Interviewer: How does a binder hold on to a row of strands where greasy side chains lie among polar ones, with charged loops at the edges? That is the problem posed by this site on a polyketide cyclase from Tyzzerella sp. An114, and the binder is a nanobody.

The target, possibly one domain of the protein, is: MEKCMSSRICHIFNFNLKDVWNVITDIKSCDWRSDTLHIQITEGGKGFIEYYKNGNVNIFKILEKNKYRYYKLKIINKNFKGIWEGSFYPLKNNRTQIVFSKKIYVEKPIKRFLAKHLWNIRNLQIQYIKDVERRLMEMKCHE

The starting nanobody is: QVQLQESGGGLVQAGGSLRLSCAASGNSIGDSFFGWYRQAPGKEREFVAAIIGEEFTLYADSVKGRFTISRDNAKNTVYLQMNSLKPEDTAVYYCASGGLRYWGQGTQVTVSS

Predicted complex (target, then binder):
């Protein structure tokens, strides 16, 4: 029996929508990511593999990519299958609100696994947002 | 520490088939991710295929429809079935695991016209 877990995070970047979108949807570079070693583009750009420094791997398939509005990915790794979604909203004064959602489907999980996995998801989302912030700051300084 | 051993390479005529094997041993038994990469002389190493678990496979566009990656979890072995081989498939083929932390020694595949 499959169980679904979800994590939702909202954040406001003090950067315009175009720059935020371009950083988040850039699958060609990962030097700015604290956890990522390499990204391999697959299926002519319809998918990619993220290889992490700790040896973990996520396979992604792009399900939807509505420029500047919405980005939806299927996630496959050794522990789960899932859906990642990102919605992008422009705000006044060159700011951007994002709403990220991750839904995880795990077969026959135990309670301890579910609690640990949800905590790890939230921490990774927070670190990812910090990495995006740092990248945006770097781009602004180099204009 | 993981050790990867490729086998099954060789010389084959265009249109032929080969099956590569990658056996994993050592400390990281049961890794669910395996990838195949290849490197032709004078070129960069390029992605060929990947598998995570038994059900999720990805292929480079240049090999899709001709190559099939599969695995035997009980033997901790990954296979690359290569059909309809072309001279441009000539390369050293490398198996990778542990993300990209562990690599085999490579096995030569040569496809003659």

Designer: Every structure and effect here comes from comparing computed predictions, not from measurement. Numbering runs sequentially along each chain, not by an antibody scheme. At the start, the binder's CDR1 and CDR2 loops cover the target's Tyr51, Val57, Ile59 and Ile76, while CDR3 meets its His38, Tyr51 and Gly55. Framework residues join in too. Each design is compared with the incumbent, the best so far.

Interviewer: Would phenylalanine 56 to glutamine, in CDR2, strengthen the binder's grip?

Designer: No, the predicted grip weakens. Phe56 rests against the target's Ile76, whereas the glutamine design has no reliable placement. A flexible amide is probably a poor replacement for a ring on that hydrophobic surface.

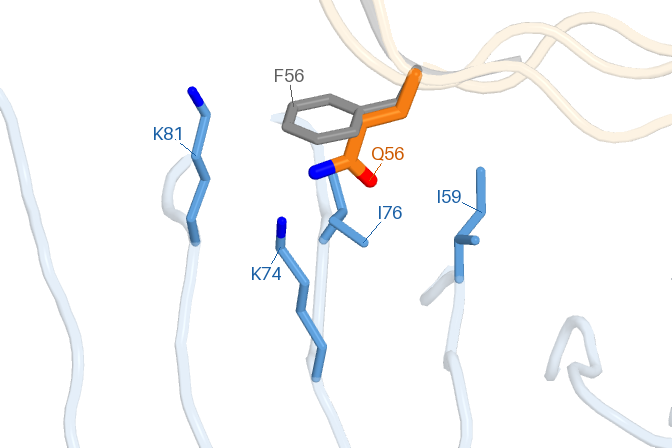
Phenylalanine 56 to glutamine, laid onto the earlier pose, with the old side chain gray, the new one orange and the target's Ile59, Lys74, Ile76 and Lys81 blue. In every panel, a dashed line is a polar contact in that particular model; the text follows the consensus of the predictions, so the two can differ.

Interviewer: Is phenylalanine 56 to tyrosine deleterious to binding?

Designer: No, it is predicted to be highly advantageous, and this becomes the incumbent. The ring keeps the target's Ile76, adds Ile59 and makes a hydrogen bond to Lys61. Tyrosine seems to suit a spot where a greasy patch borders a polar group.

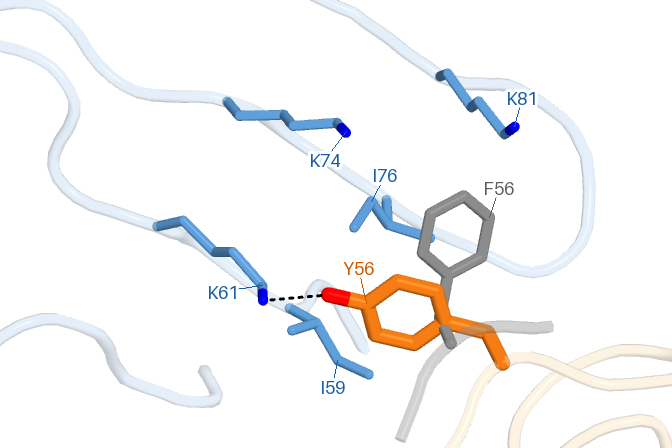
Phenylalanine 56 to tyrosine, with the target's Ile59, Lys61, Lys74, Ile76 and Lys81.

Interviewer: How does binding shift, if at all, with leucine 100 to proline in CDR3?

Designer: It shifts sharply downward in the prediction. Leu100 lies against the target's His38 and Tyr51, and with proline the pose becomes uncertain. Proline has less reach and restricts the backbone, either of which could unsettle the loop.

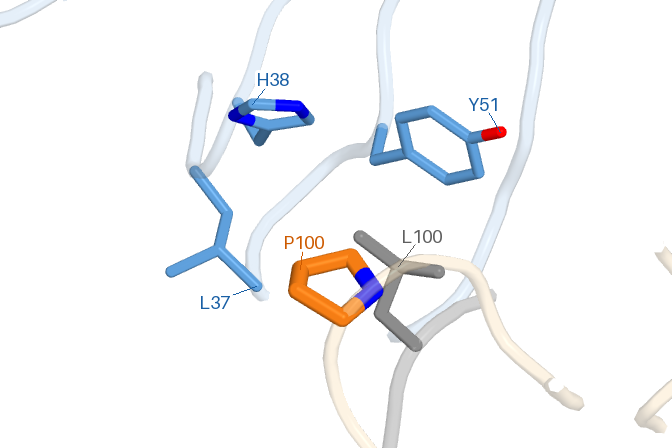
Leucine 100 to proline, near the target's Leu37, His38 and Tyr51.

Interviewer: Tell me plainly whether tyrosine 56 to isoleucine helps or harms.

Designer: It harms predicted binding badly. No dependable pose replaces the one in which tyrosine touches the target's Ile59, Ile76 and Lys61. Hydrophobicity alone appears insufficient, since isoleucine lacks both the flat ring and the hydroxyl.

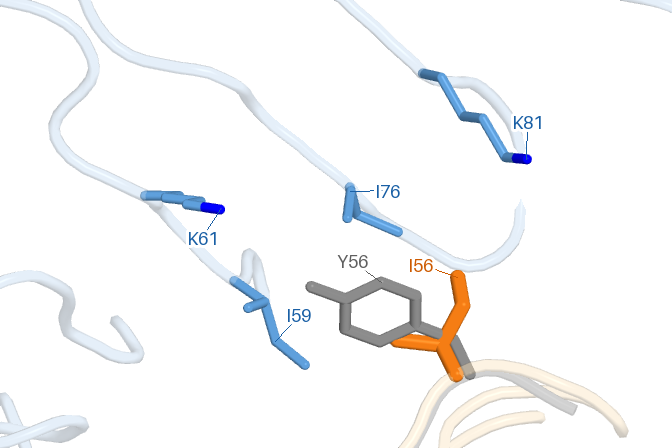
Tyrosine 56 to isoleucine, beside the target's Ile59, Lys61, Ile76 and Lys81.

Interviewer: Would leucine 100 to tyrosine tighten the hold?

Designer: No, the modelled hold is far weaker. Tyrosine keeps the target's His38 and Tyr51 and even reaches Leu37, so the contacts don't explain the loss. A rigid, bulky ring may fit less comfortably than leucine does.

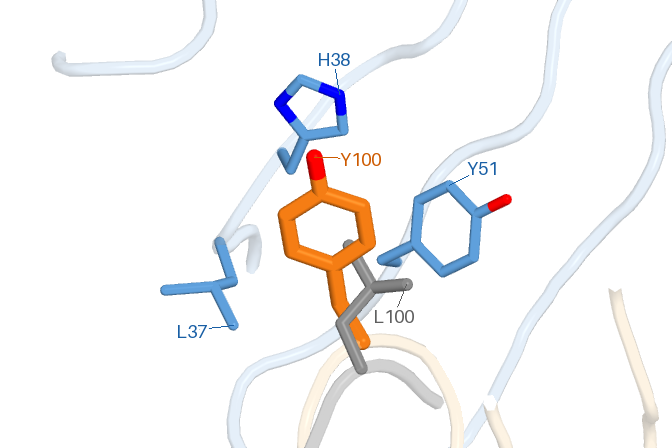
Leucine 100 to tyrosine, with the target's Leu37, His38 and Tyr51.

Interviewer: Is phenylalanine 33 to leucine, in CDR1, deleterious?

Designer: Yes, severely so in the prediction. Phe33 sits on the target's Tyr51 and Val57, and the leucine design fails to settle convincingly. The smaller side chain presumably cannot cover that patch as a ring does.

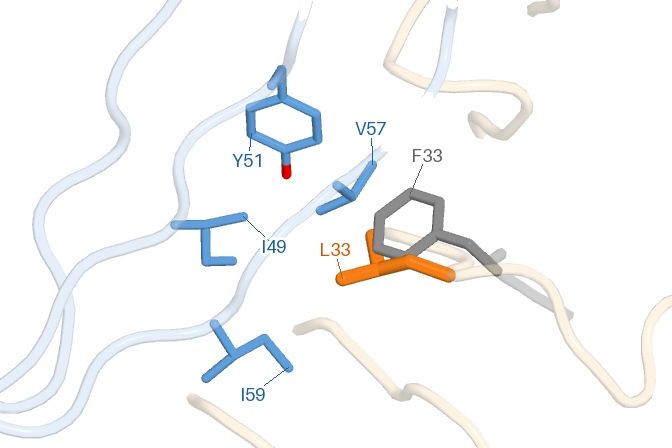
Phenylalanine 33 to leucine, facing the target's Ile49, Tyr51, Val57 and Ile59.

Interviewer: Can you tell me how binding shifts with aspartate 31 to asparagine, also in CDR1?

Designer: Predicted binding shifts upward, giving a new incumbent that also carries Tyr56. Asp31 has no consistent partner, while asparagine just grazes the target's Lys78 and Lys111, and the binder's Ser32 loses its contact with Lys78. That hardly accounts for the gain, especially as removing a negative charge near lysines would not ordinarily help.

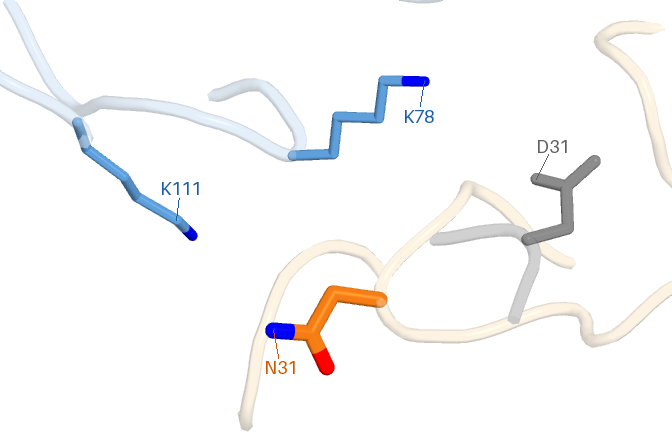
Aspartate 31 to asparagine, with the old binder laid onto the new pose, near the target's Lys78 and Lys111.

Interviewer: Does leucine 58 to alanine, in CDR2, help or harm?

Designer: Neither, really, by the prediction, so the incumbent stays. Leucine touches the target's Thr42, Glu43, Ile49 and Ile59, and alanine keeps only Thr42. The binder's Tyr56 also loses target Ile59, and its Gly99 loses a backbone hydrogen bond to target Gly55. In exchange, binder Asn31 and Ile52 settle against target Lys78 and Ile76 respectively, and the backbone of binder Thr57 bonds to target Lys61. These adjustments may offset the losses.

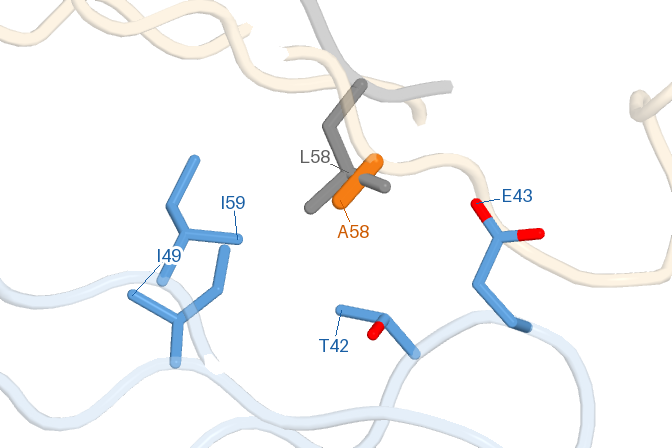
Leucine 58 to alanine, with the target's Thr42, Glu43, Ile49 and Ile59.

Interviewer: Would phenylalanine 34 to valine, in CDR1, strengthen the grip?

Designer: Yes, it strengthens predicted binding and joins Asn31 and Tyr56 in the incumbent. Neither side chain keeps in touch with the target. The only new feature, the binder's Glu54 approaching the target's like-charged Glu107, should if anything be unfavorable. The effect may be indirect, perhaps through how neighboring Phe33 is presented.

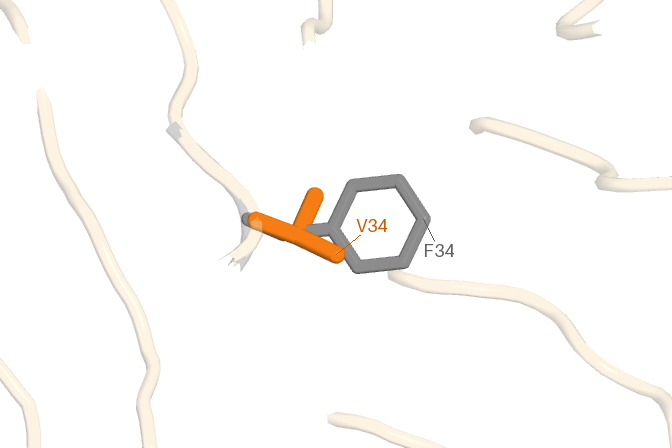
Phenylalanine 34 to valine, with no target residue close enough to be drawn.

Interviewer: Is tyrosine 56 to aspartate deleterious?

Designer: Yes, it is computed to be. In this incumbent, tyrosine covers the target's Ile59 and Ile76 without the earlier bond to Lys61. Aspartate keeps Ile76 and forms a salt bridge with target Lys81, but gives up Ile59. The binder's Ile52 picks up target Ile76, and the two glutamates part. Even so, an exposed ion pair apparently cannot repay the loss of the ring.

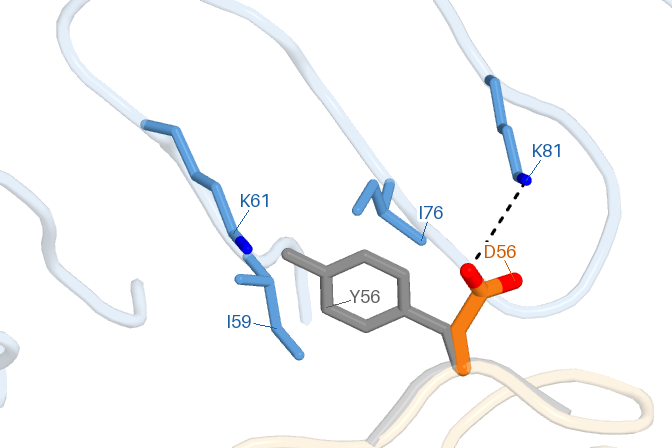
Tyrosine 56 to aspartate, among the target's Ile59, Lys61, Ile76 and Lys81.

Interviewer: How does binding shift with arginine 101 to histidine, in CDR3?

Designer: It doesn't shift appreciably in the prediction. Arginine leans on the target's Gly55, while histidine instead makes a hydrogen bond to the backbone of target Lys53. One modest contact seems to replace another, and the incumbent keeps arginine.

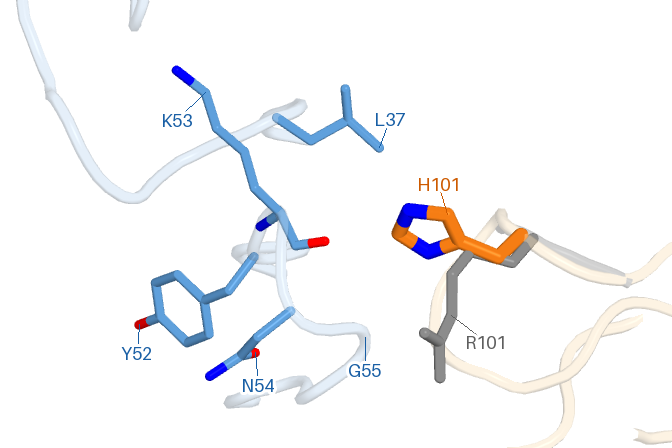
Arginine 101 to histidine, near the target's Leu37, Tyr52, Lys53, Asn54 and Gly55.

Interviewer: Plainly, does glycine 98 to glutamine, in the same loop, help or harm?

Designer: Neither, as modelled. Both residues only brush the target's Gly55. In the framework, the binder's Asp61 regains contact with target Glu43 and a hydrogen bond to the backbone of target Gly44, with no evident benefit. The substitution is not kept.

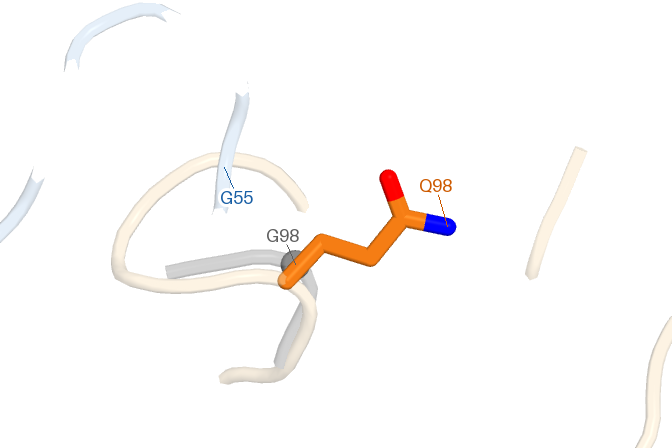
Glycine 98 to glutamine, beside the target's Gly55.

Interviewer: Would glycine 98 to glutamate improve the grip?

Designer: No, predicted binding stays roughly where it is, and glycine remains. Glutamate also just skims the target's Gly55. This position seems to have room for a side chain but no partner to reward it.

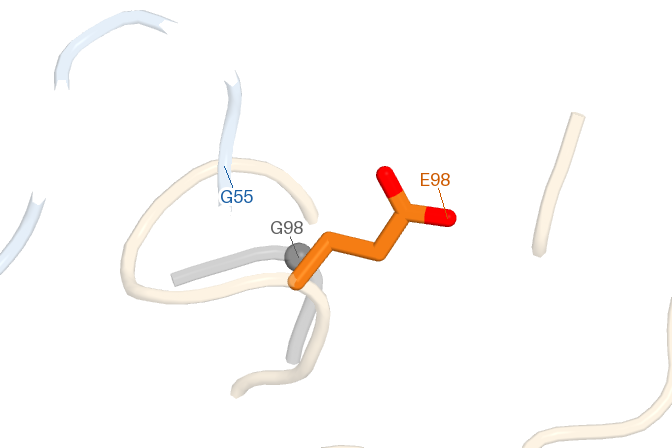
Glycine 98 to glutamate, beside the target's Gly55.

Interviewer: Is isoleucine 52 to aspartate, in CDR2, deleterious?

Designer: Yes, the predicted damage is large. Ile52 nestles against the target's Ile59, Asn77 and Lys78, and the aspartate design has no trustworthy pose. Despite the nearby lysine, burying a carboxylate beside Ile59 probably costs too much in lost contact with water.

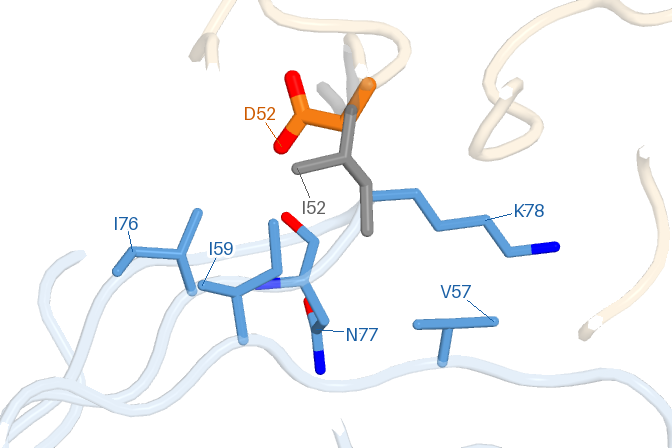
Isoleucine 52 to aspartate, laid onto the earlier pose, with the target's Val57, Ile59, Ile76, Asn77 and Lys78.

Interviewer: What shift, if any, comes with glycine 53 to alanine next door?

Designer: Essentially none is predicted, so the incumbent stands. Either residue makes only glancing contact with the target's Asn77 and Lys78. The binder's Asp61 again engages target Glu43 and Gly44, and its Glu54 moves away from target Glu107. The added methyl group appears merely tolerated.

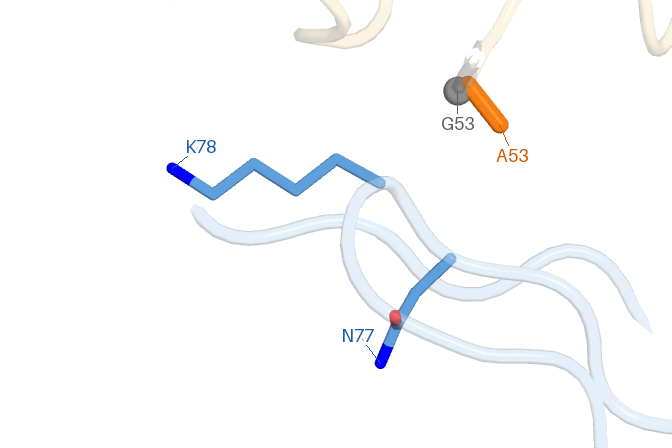
Glycine 53 to alanine, near the target's Asn77 and Lys78.

Interviewer: Tell me whether glycine 99 to glutamine, in CDR3, helps or harms.

Designer: It harms, according to the prediction. Gly99 makes a backbone-to-backbone hydrogen bond with the target's Gly55. Glutamine trades this for side-chain contact with target Leu37, Tyr51 and Gly55, and the binder's Leu100 loses target His38. Glycine likely lets the two backbones approach closely while keeping its neighbor in place.

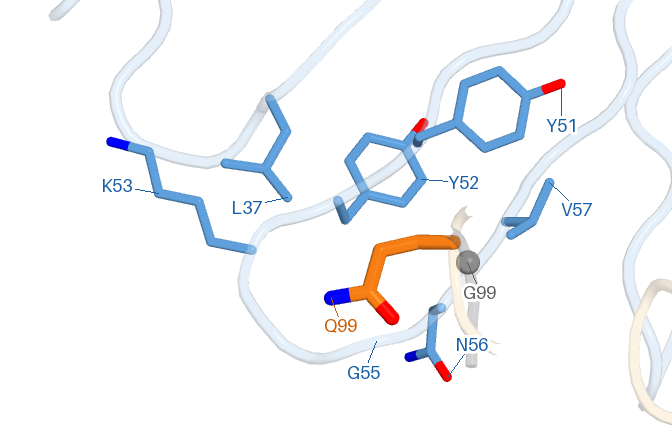
Glycine 99 to glutamine, with the target's Leu37, Tyr51, Tyr52, Lys53, Gly55, Asn56 and Val57.

Interviewer: Would phenylalanine 33 to leucine strengthen the grip now that Asn31 and Val34 are present?

Designer: No, it weakens the predicted grip here too, though less drastically. Phe33 now spans the target's Ile49, Tyr51, Val57 and Ile59, while leucine reaches only Val57 and Ile59. The binder's Leu58 also slips off target Thr42, and easing the repulsion between binder Glu54 and target Glu107 is no rescue. The ring's breadth again seems to matter.

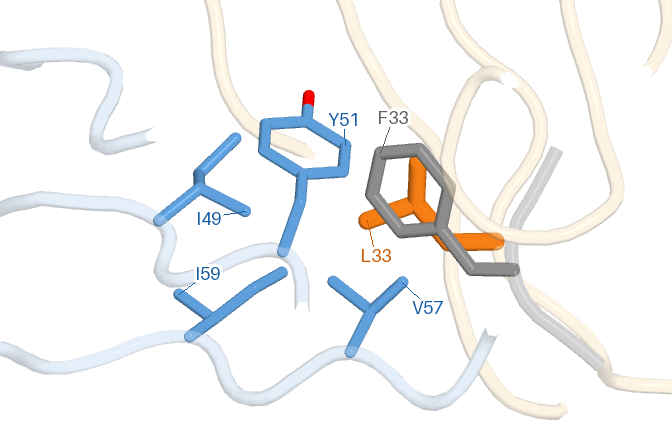
Phenylalanine 33 to leucine in the Asn31 and Val34 background, facing the target's Ile49, Tyr51, Val57 and Ile59.

Interviewer: Is leucine 100 to methionine deleterious?

Designer: No, it is predicted to be neutral, and leucine stays. Methionine preserves contact with the target's His38 and Tyr51, while the binder's Arg101 gains a hydrogen bond to the backbone of target Asn54. A pliable hydrophobic chain of similar size seems to fit where proline and tyrosine do not.

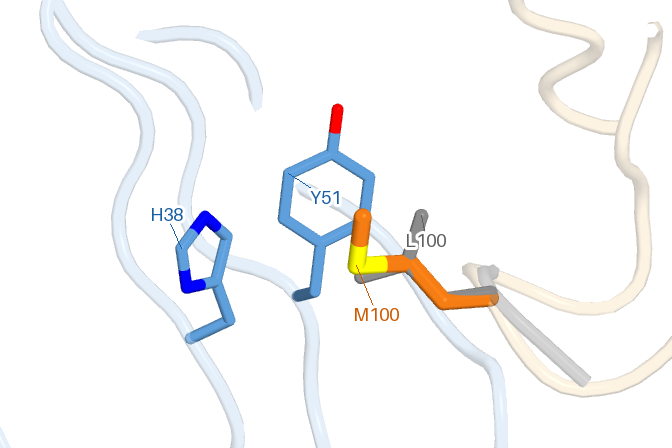
Leucine 100 to methionine, against the target's His38 and Tyr51.

Interviewer: Which design comes out best overall?

Designer: The one combining phenylalanine 56 to tyrosine, aspartate 31 to asparagine and phenylalanine 34 to valine. Its predicted binding is far better than the start's, and its interface is modelled with confidence, though whether it really binds is unknown.

Its sequence is: QVQLQESGGGLVQAGGSLRLSCAASGNSIGNSFVGWYRQAPGKEREFVAAIIGEEYTLYADSVKGRFTISRDNAKNTVYLQMNSLKPEDTAVYYCASGGLRYWGQGTQVTVSS

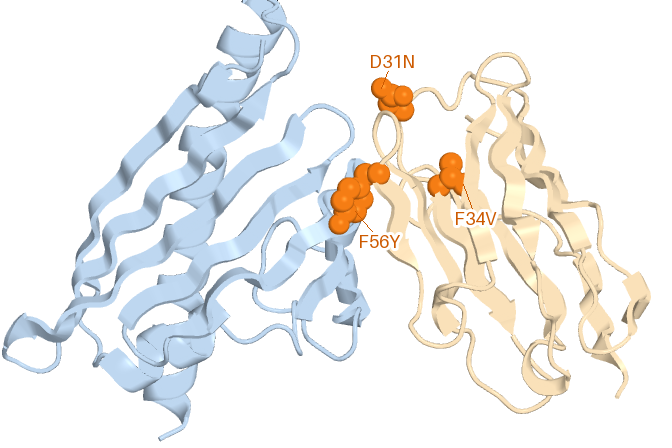
The whole final complex, with the target pale blue, the binder pale orange and the side chains that differ from the start as orange spheres.

Interviewer: So what does this target want from a binder?

Designer: The predictions favor well-shaped hydrophobic cover over its strands. That means a broad ring at binder position 33 across the target's Ile49, Tyr51, Val57 and Ile59, a nonpolar residue such as isoleucine at 52, and an aromatic at 56, preferably tyrosine, over the target's Ile59 and Ile76. In CDR3 they favor glycine at 99 for the backbone bond, and leucine or methionine at 100. Asn31 and Val34 help for reasons the contacts leave unclear.

In the framework, Tyr37 makes a hydrogen bond to target Tyr51, Phe47 lies on target Gln40 and Ile49, and Lys64 forms a salt bridge with target Glu43, but no substitution tests their worth. Binder positions 53, 58, 98 and 101 tolerate the changes tried.

The predictions argue against shrinking the rings at 33 and 56, putting aspartate at 52 or 56, crowding 99, or placing proline or tyrosine at 100. An extra contact or salt bridge is not expected to make up for a side chain that fits poorly.